Designing a nanobody against a peptidase A2 domain

The site on this target, a peptidase A2 domain-containing protein from a Chloroflexota bacterium, poses a problem of mixed chemistry. Its strands and loops place hydrophobic side chains beside charged and polar ones. Burying the former is generally favorable, but any polar group that a binder strips of water needs a new partner.

Target sequence: MSSVEFGNGNRHELARLGPTIDAVVTPHHGNQTALRRFPALIDTGASETCIDAELAISLDLPAVDRQLISTPLGQDYILRYLARIELPDLNVGKVGSVPGVHLSEGGQYHRLLIGRDLLQDMVLAYDGPVGIGSLTIRL

Starting nanobody sequence: QVQLVESGGGLVQAGGSLRLSCAASGFTNLPDIPYWYRQAPGKEREWVAAIHTDVPLTEYADSVKGRFTISRDNAKNTVYLQMNSLKPEDTAVYYCYVEDLREYWGQGTQVTVSA

Predicted complex (target, then binder):
Amino acid sequence: MSSVEFGNGNRHELARLGPTIDAVVTPHHGNQTALRRFPALIDTGASETCIDAELAISLDLPAVDRQLISTPLGQDYILRYLARIELPDLNVGKVGSVPGVHLSEGGQYHRLLIGRDLLQDMVLAYDGPVGIGSLTIRL
Amino acid sequence: QVQLVESGGGLVQAGGSLRLSCAASGFTNLPDIPYWYRQAPGKEREWVAAIHTDVPLTEYADSVKGRFTISRDNAKNTVYLQMNSLKPEDTAVYYCYVEDLREYWGQGTQVTVSA
Repeated sequence: MSSVEFGNGNRHELARLGPTIDAVVTPHHGNQTALRRFPALIDTGASETCIDAELAISLDLPAVDRQLISTPLGQDYILRYLARIELPDLNVGKVGSVPGVHLSEGGQYHRLLIGRDLLQDMVLAYDGPVGIGSLTIRL
Repeated sequence: QVQLVESGGGLVQAGGSLRLSCAASGFTNLPDIPYWYRQAPGKEREWVAAIHTDVPLTEYADSVKGRFTISRDNAKNTVYLQMNSLKPEDTAVYYCYVEDLREYWGQGTQVTVSA
């Protein structure tokens, strides 16, 4: 059983920023290199885990498919990238194709969205009055 | 729980062929990307090949391109590595690998290619 806490007891900051944990992104088959942690939003509204498209490009991740999406501005086109996404504080990860979405271009802090594809195996606790929460994998 | 069992390794002369199998159990479907890795004596484990579940994409290390073919049979939850035109430098323990929340490695199967 692995668990990570988020928030720091500041309820307004947790409400503003959202439940945030560290993620590491590497090529799906490359050697381990110096690993930078990126802020990932725990997002129960996302069906799939997603990566910031600008991050995927900066890491030179392979683009392997394209995906048509609907936005408030109409139809848009995004790429899917091959990545290894690890959540080091939980000691788990996924390897596969993930949608590249425009997070940083839209001014967002997070570089990943952790979707229900991963969350379905986890317990999310969010204590809004206290400003803290946790994500737990039961093994 | 998840189990990976490799088979099909053995001794073969250079220029020969072998077909490795990796039987996966404990999944409803194979994870998104099954892999083959290998480790020669005294060397670090290296990636060999990958096959994608969602798109018709296979990928190979430069050292094996054109000689090795990765494939899968979803009905059997099995991944294969067809190895042709084998060379002595292909001598290694071959591992299948998947990641589904955790890393899963098989026990490995020895491939020895004699001159």

All structures and changes in binding here come from computation, not experiment. Numbering runs sequentially along each chain rather than by an antibody scheme. Each step mutates the best binder so far, called the parent.

Step 1. Can I order P56→R, in CDR2, without worrying about losing binding?

Prediction: No, binding likely drops. Neither the starting design nor the variant can be placed reliably on the target, so no contacts explain the loss. The parent stays.

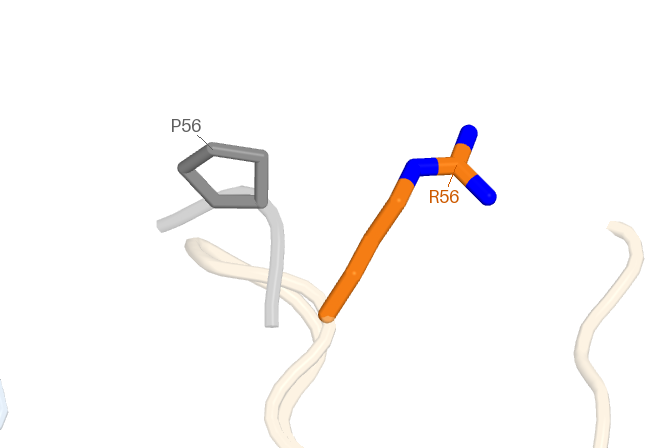
Binder mutation P56→R, with the old side chain gray and the new one orange; target residues, blue in close-ups, are too distant to appear here. Each close-up shows one of several predicted models, with close polar atoms joined by dashes; a bond that most other predictions lack is treated as absent in the text.

Step 2. Imagine a binder that differs from the parent only by H52→I/D54→E/E99→Y. How would its affinity compare?

Prediction: Higher affinity, and a defined pose emerges. In CDR2, I52 rests against target L82, while E54 forms a salt bridge with target R80 and a hydrogen bond to target S97. In CDR3, Y99 lies across target R84, E86 and V92 through V95, hydrogen bonding to the backbone at G93 and V95. Each pairing makes chemical sense, but this step cannot divide the credit. All three mutations are carried forward.

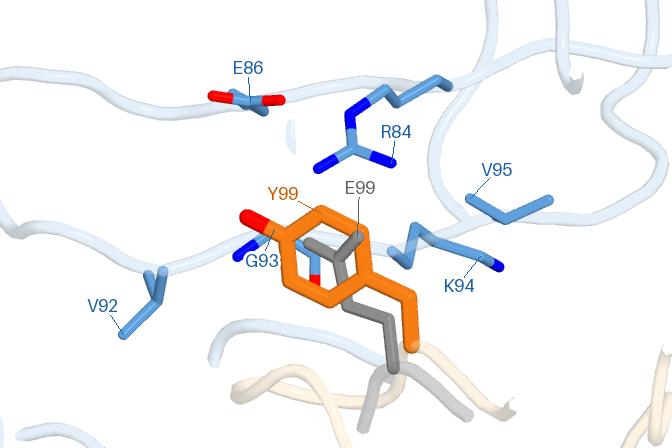
Binder mutation E99→Y with target R84, E86, V92, G93, K94 and V95.

Step 3. Were the binder to carry R102→M, in CDR3, how would it fare against the parent?

Prediction: Likely on par. Arginine grazes target L139, methionine grazes target G93 and L139, and binder L101 gains contact with target V92. The positive charge seems dispensable here. The parent keeps R102.

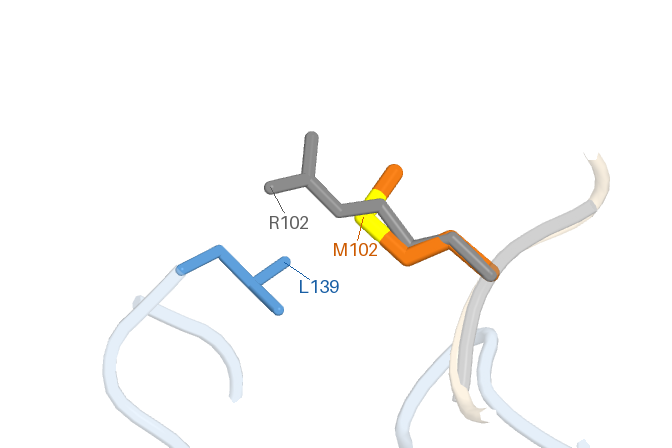
Binder mutation R102→M with target L139.

Step 4. Can I make Y99→S/D100→Q/R102→W, all in CDR3, without losing binding?

Prediction: No, binding likely drops sharply, and the pose becomes uncertain. In the parent, D100 and R102 only brush target G93 and L139, respectively, whereas Y99 covers a broad patch. Shrinking that ring to serine is the leading suspect, though the other mutations may contribute. None is kept.

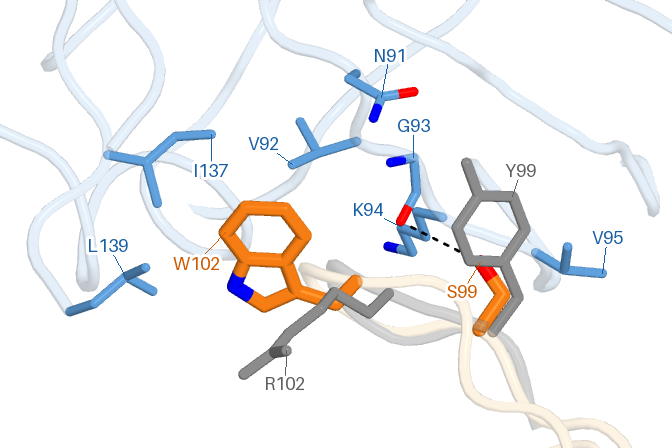
Binder mutations Y99→S/R102→W with target N91 through V95, I137 and L139.

Step 5. Suppose the only difference from the parent is I33→T, in CDR1. How would affinity compare?

Prediction: Higher than the parent's. Both residues sit against target G96, so the contacts do not explain the gain. A smaller side chain may simply fit more easily beside the strand. T33 joins the parent.

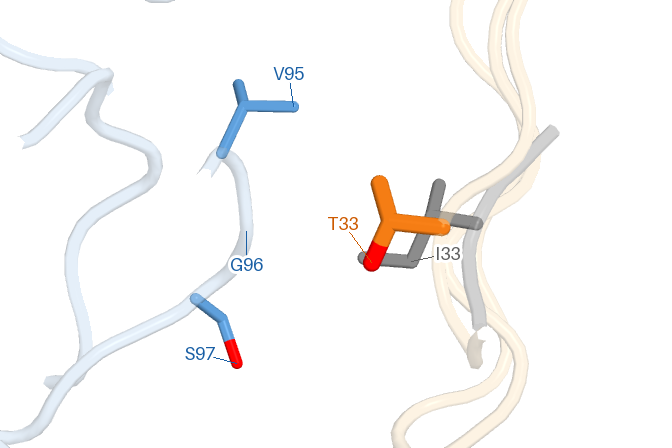
Binder mutation I33→T with target V95, G96 and S97.

Step 6. Were the binder to carry R102→N, how would it fare?

Prediction: Likely worse than the parent. R102 now lies against target L139, whereas asparagine only skims target V92, although binder L101 also gains contact with V92. Since methionine is tolerated in step 3, the loss probably reflects shorter reach more than missing charge. R102 stays.

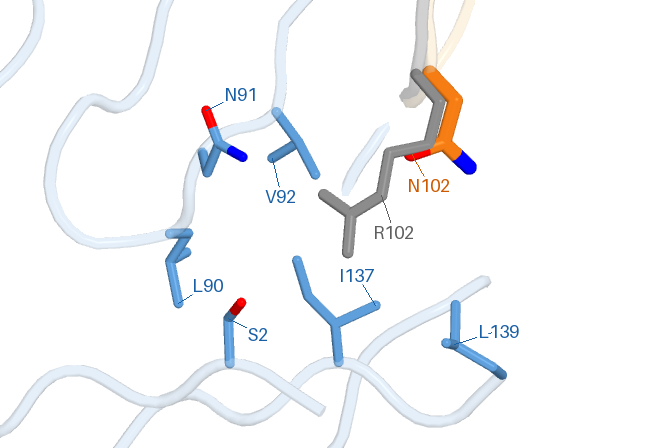
Binder mutation R102→N with target S2, L90, N91, V92, I137 and L139.

Step 7. Can I order P56→R on the present parent without risking binding?

Prediction: Yes, binding should improve. Neither residue holds a lasting contact with the target, but binder framework residue E44 and the backbone of binder R45 gain hydrogen bonds to target N31. The effect appears indirect and, given the loss in step 1, dependent on the rest of the binder. R56 is carried forward.

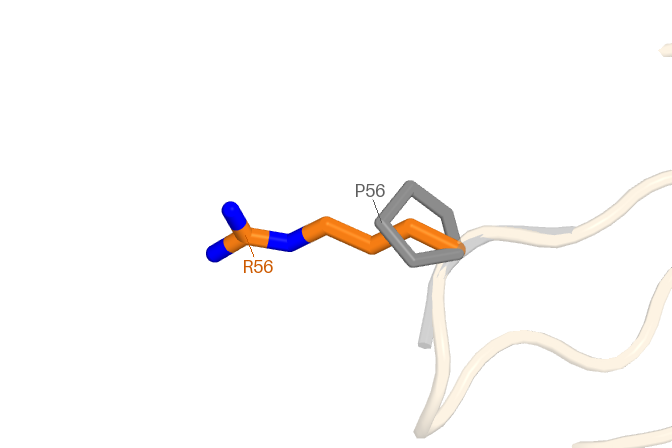
Binder mutation P56→R, with no target residue near enough to draw.

Step 8. Imagine the parent with only V55→I added, in CDR2. How would affinity compare?

Prediction: Roughly unchanged. Valine contacts target D65, and the larger isoleucine also reaches target V64, while binder E44 loses its hydrogen bond to target N31. The gain and loss may cancel. The parent keeps V55.

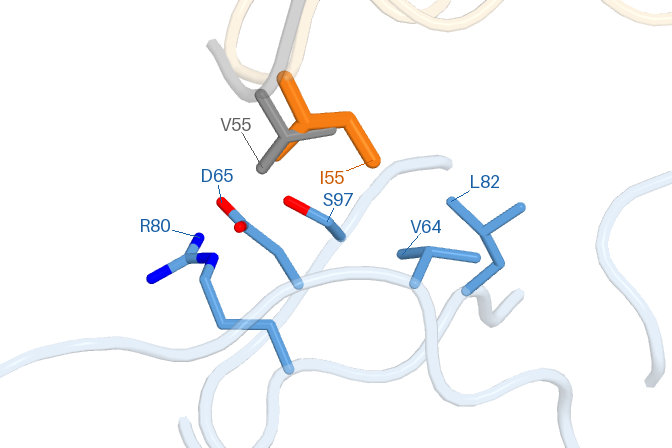
Binder mutation V55→I with target V64, D65, R80, L82 and S97.

Step 9. Were the binder to carry E103→G, in CDR3, how would it fare?

Prediction: Likely better than the parent. E103 forms a salt bridge with target R84, while glycine makes no stable contact. Also lost are the hydrogen bonds from binder E44 and Y97 to target N31 and R84, respectively, and the packing of binder Y99 against target E86. In exchange, binder Y35 meets target H29, binder I52 meets target H28, and binder Y37 hydrogen bonds to the backbone of target G30. Glycine may let the binder settle toward this loop, which could be worth more than the salt bridge. G103 is kept.

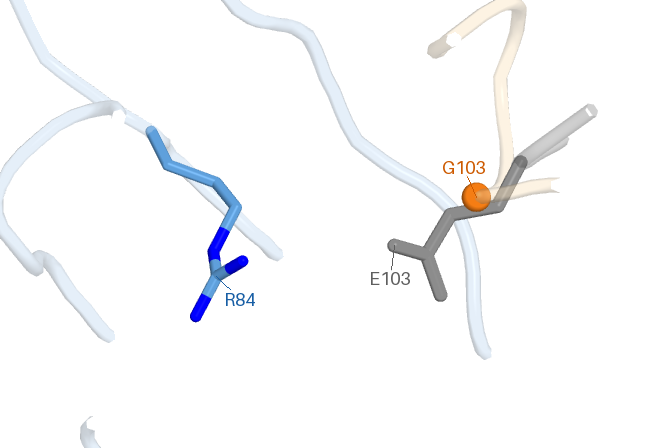
Binder mutation E103→G with target R84.

Step 10. Can I order I52→L/V55→R/L101→V without worrying about losing binding?

Prediction: No, binding likely falls steeply, with no dependable pose. In the parent, I52 contacts target H28 and L82, and V55 skims target V64, D65 and S97. Binder L101 nestles against target V92 and D121 and pairs its backbone with target G93. Reshaping two fitted hydrophobic residues could spoil the packing, as could adding an arginine, but the effects cannot be separated. The parent stands.

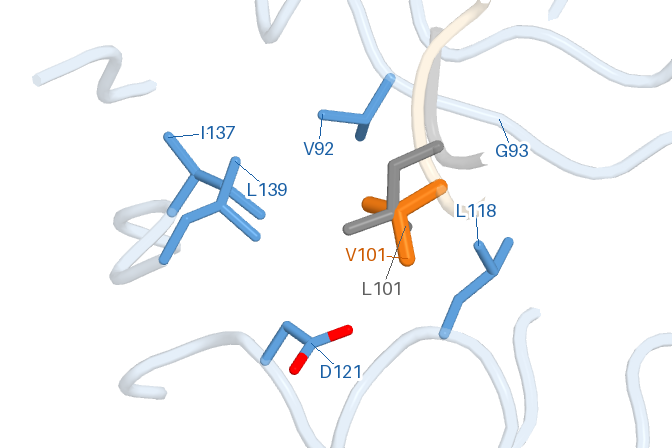
Binder mutation L101→V with target V92, G93, L118, D121, I137 and L139.

Step 11. Imagine a version that differs only by Y35→R/A50→F/L101→Y, one mutation in each CDR. How would its affinity compare?

Prediction: Far lower, and the variant cannot be placed with confidence. The parent's Y35 lies against target H28 and H29, hydrogen bonding to both the side chain and backbone of H28, which binder A50 only grazes. Arginine may not reproduce that fit, and the new rings may crowd H28 or the space binder L101 fills beside target V92. The parent is unchanged.

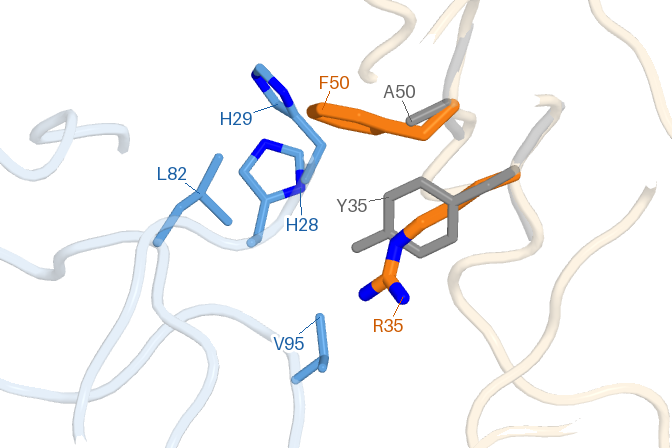
Binder mutations Y35→R/A50→F, laid onto the parent's pose, with target H28, H29, L82 and V95.

Step 12. Were the binder to carry E54→N/Y99→T/L101→D, how would it fare?

Prediction: Likely far worse, with no trustworthy pose. Asparagine cannot keep the salt bridge to target R80, threonine lacks the ring that spans target R84 and G93 through V95, and aspartate would put negative charge near target V92 and the acidic D121. Any of these could hurt. None is carried forward.

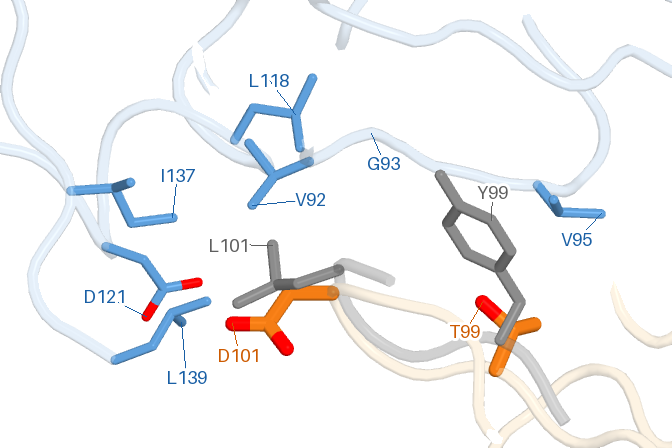
Binder mutations Y99→T/L101→D, laid onto the parent's pose, with target V92, G93, V95, L118, D121, I137 and L139.

Step 13. Can I introduce Y35→S/A50→F/Y97→S and expect to keep binding?

Prediction: No, binding likely drops a great deal. F50 reaches target H28, L82 and V95, well beyond what alanine touches. However, S35 gives up the tyrosine's hold on target H28 and H29, and S97 in the binder's CDR3 loses a faint contact with target R84. Binder Y37 also loses its bond to target G30, and binder E54 its packing against target S97. The added hydrophobic contact apparently cannot repay a weakened grip on the loop, and F50 may itself disturb the fit. The parent stays.

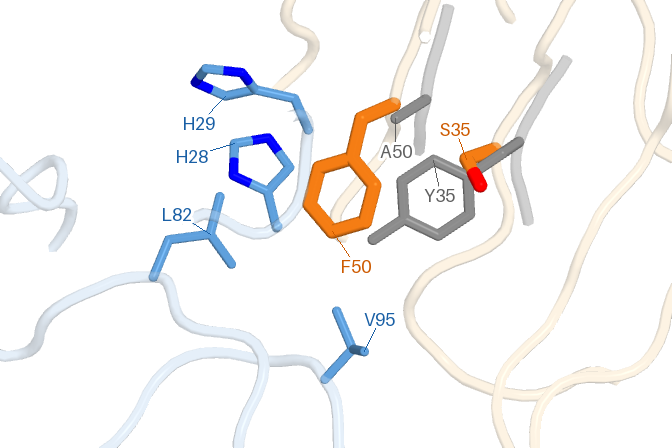
Binder mutations Y35→S/A50→F with target H28, H29, L82 and V95.

Step 14. Picture the parent altered only by L30→E/T33→A/V55→I. How would its affinity compare?

Prediction: Higher affinity. In CDR1, position 30 has no persistent contact either way, and A33 touches target V95 more lightly than threonine does, while neighboring binder D32 now rests on V95 and hydrogen bonds to its backbone. As in step 5, a smaller residue 33 may make room. Binder I55 firms up contact with target V64, and binder Y99 regains packing with target E86 but loses its bond to target G93. Binder L101 and R102 lose packing with target D121 and V92, respectively. V55→I alone is neutral on an earlier parent, and no single mutation can be credited. All three are kept.

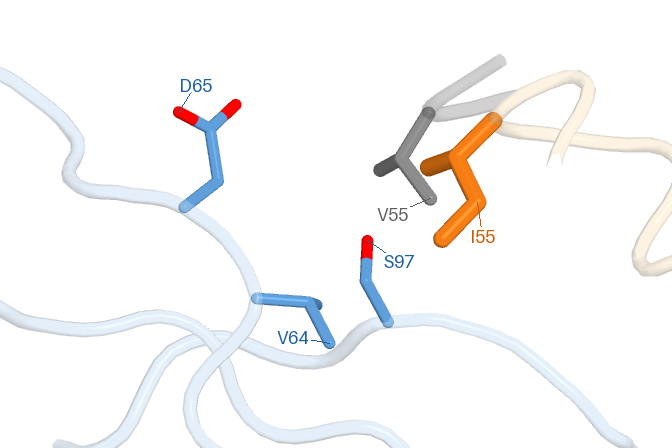
Binder mutation V55→I with target V64, D65 and S97.

Step 15. Were the binder to carry Y99→A, how would it fare?

Prediction: Likely far worse than the parent. Tyrosine covers target R84, E86, G93, K94 and V95 and hydrogen bonds to E86, whereas alanine scarcely reaches V95. Binder Y35 and R45 also lose interactions with target H28 and N31, respectively. New contacts from binder A33 to target V95, and from binder W47 to target G30 and N31, do not compensate. This single mutation suggests that Y99 anchors the interface, which fits steps 4 and 12. Y99 stays.

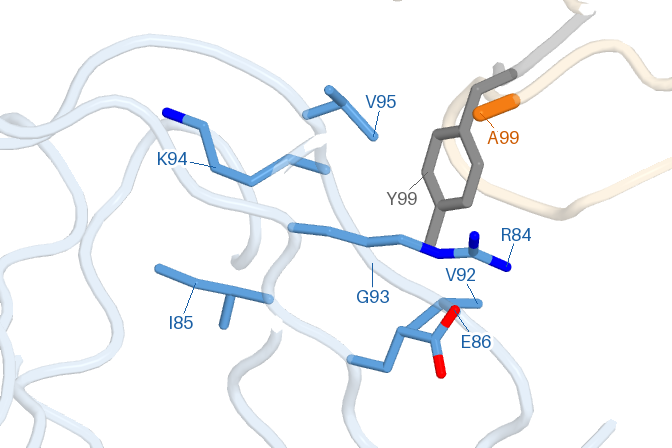
Binder mutation Y99→A with target R84, I85, E86 and V92 through V95.

The best design comes from step 14 and carries L30→E/I33→A/H52→I/D54→E/V55→I/P56→R/E99→Y/E103→G. It is predicted to bind far better than the start, through a confidently modelled interface.

Final sequence: QVQLVESGGGLVQAGGSLRLSCAASGFTNEPDAPYWYRQAPGKEREWVAAIITEIRLTEYADSVKGRFTISRDNAKNTVYLQMNSLKPEDTAVYYCYVYDLRGYWGQGTQVTVSA

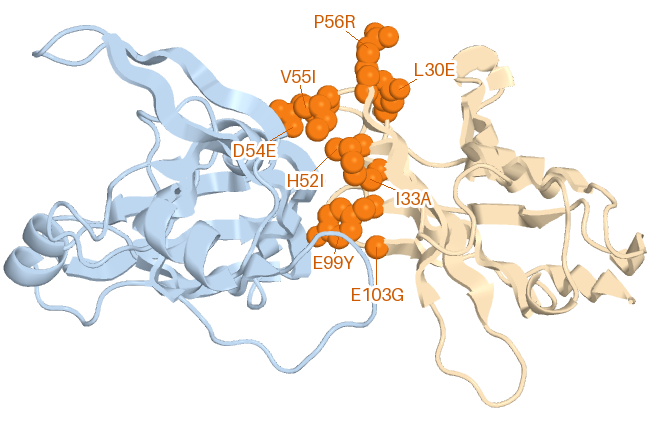
The whole final complex, with the target pale blue, the binder pale orange and side chains that differ from the start as orange spheres.

On the target's strands, the predictions favor a tyrosine at binder position 99, spread over target R84, E86 and G93 through V95. With support only from combined mutations, they also favor leucine at 101 beside target V92 and L139, isoleucine at 52 against target H28 and L82, and glutamate at 54 for target R80 and S97, despite the like charge of nearby target E48. The target's H28 to N31 loop is held in the model by binder Y35, helped by Y37, E44, R45, W47 and E59.

Around this core, the predictions favor a small residue at binder position 33, a long one at 102, glycine at 103 and, once a pose is established, arginine at 56. They argue most clearly against shrinking Y99, and also against shortening R102 to asparagine and against combinations that replace Y35 or L101 or put a bulky ring at position 50.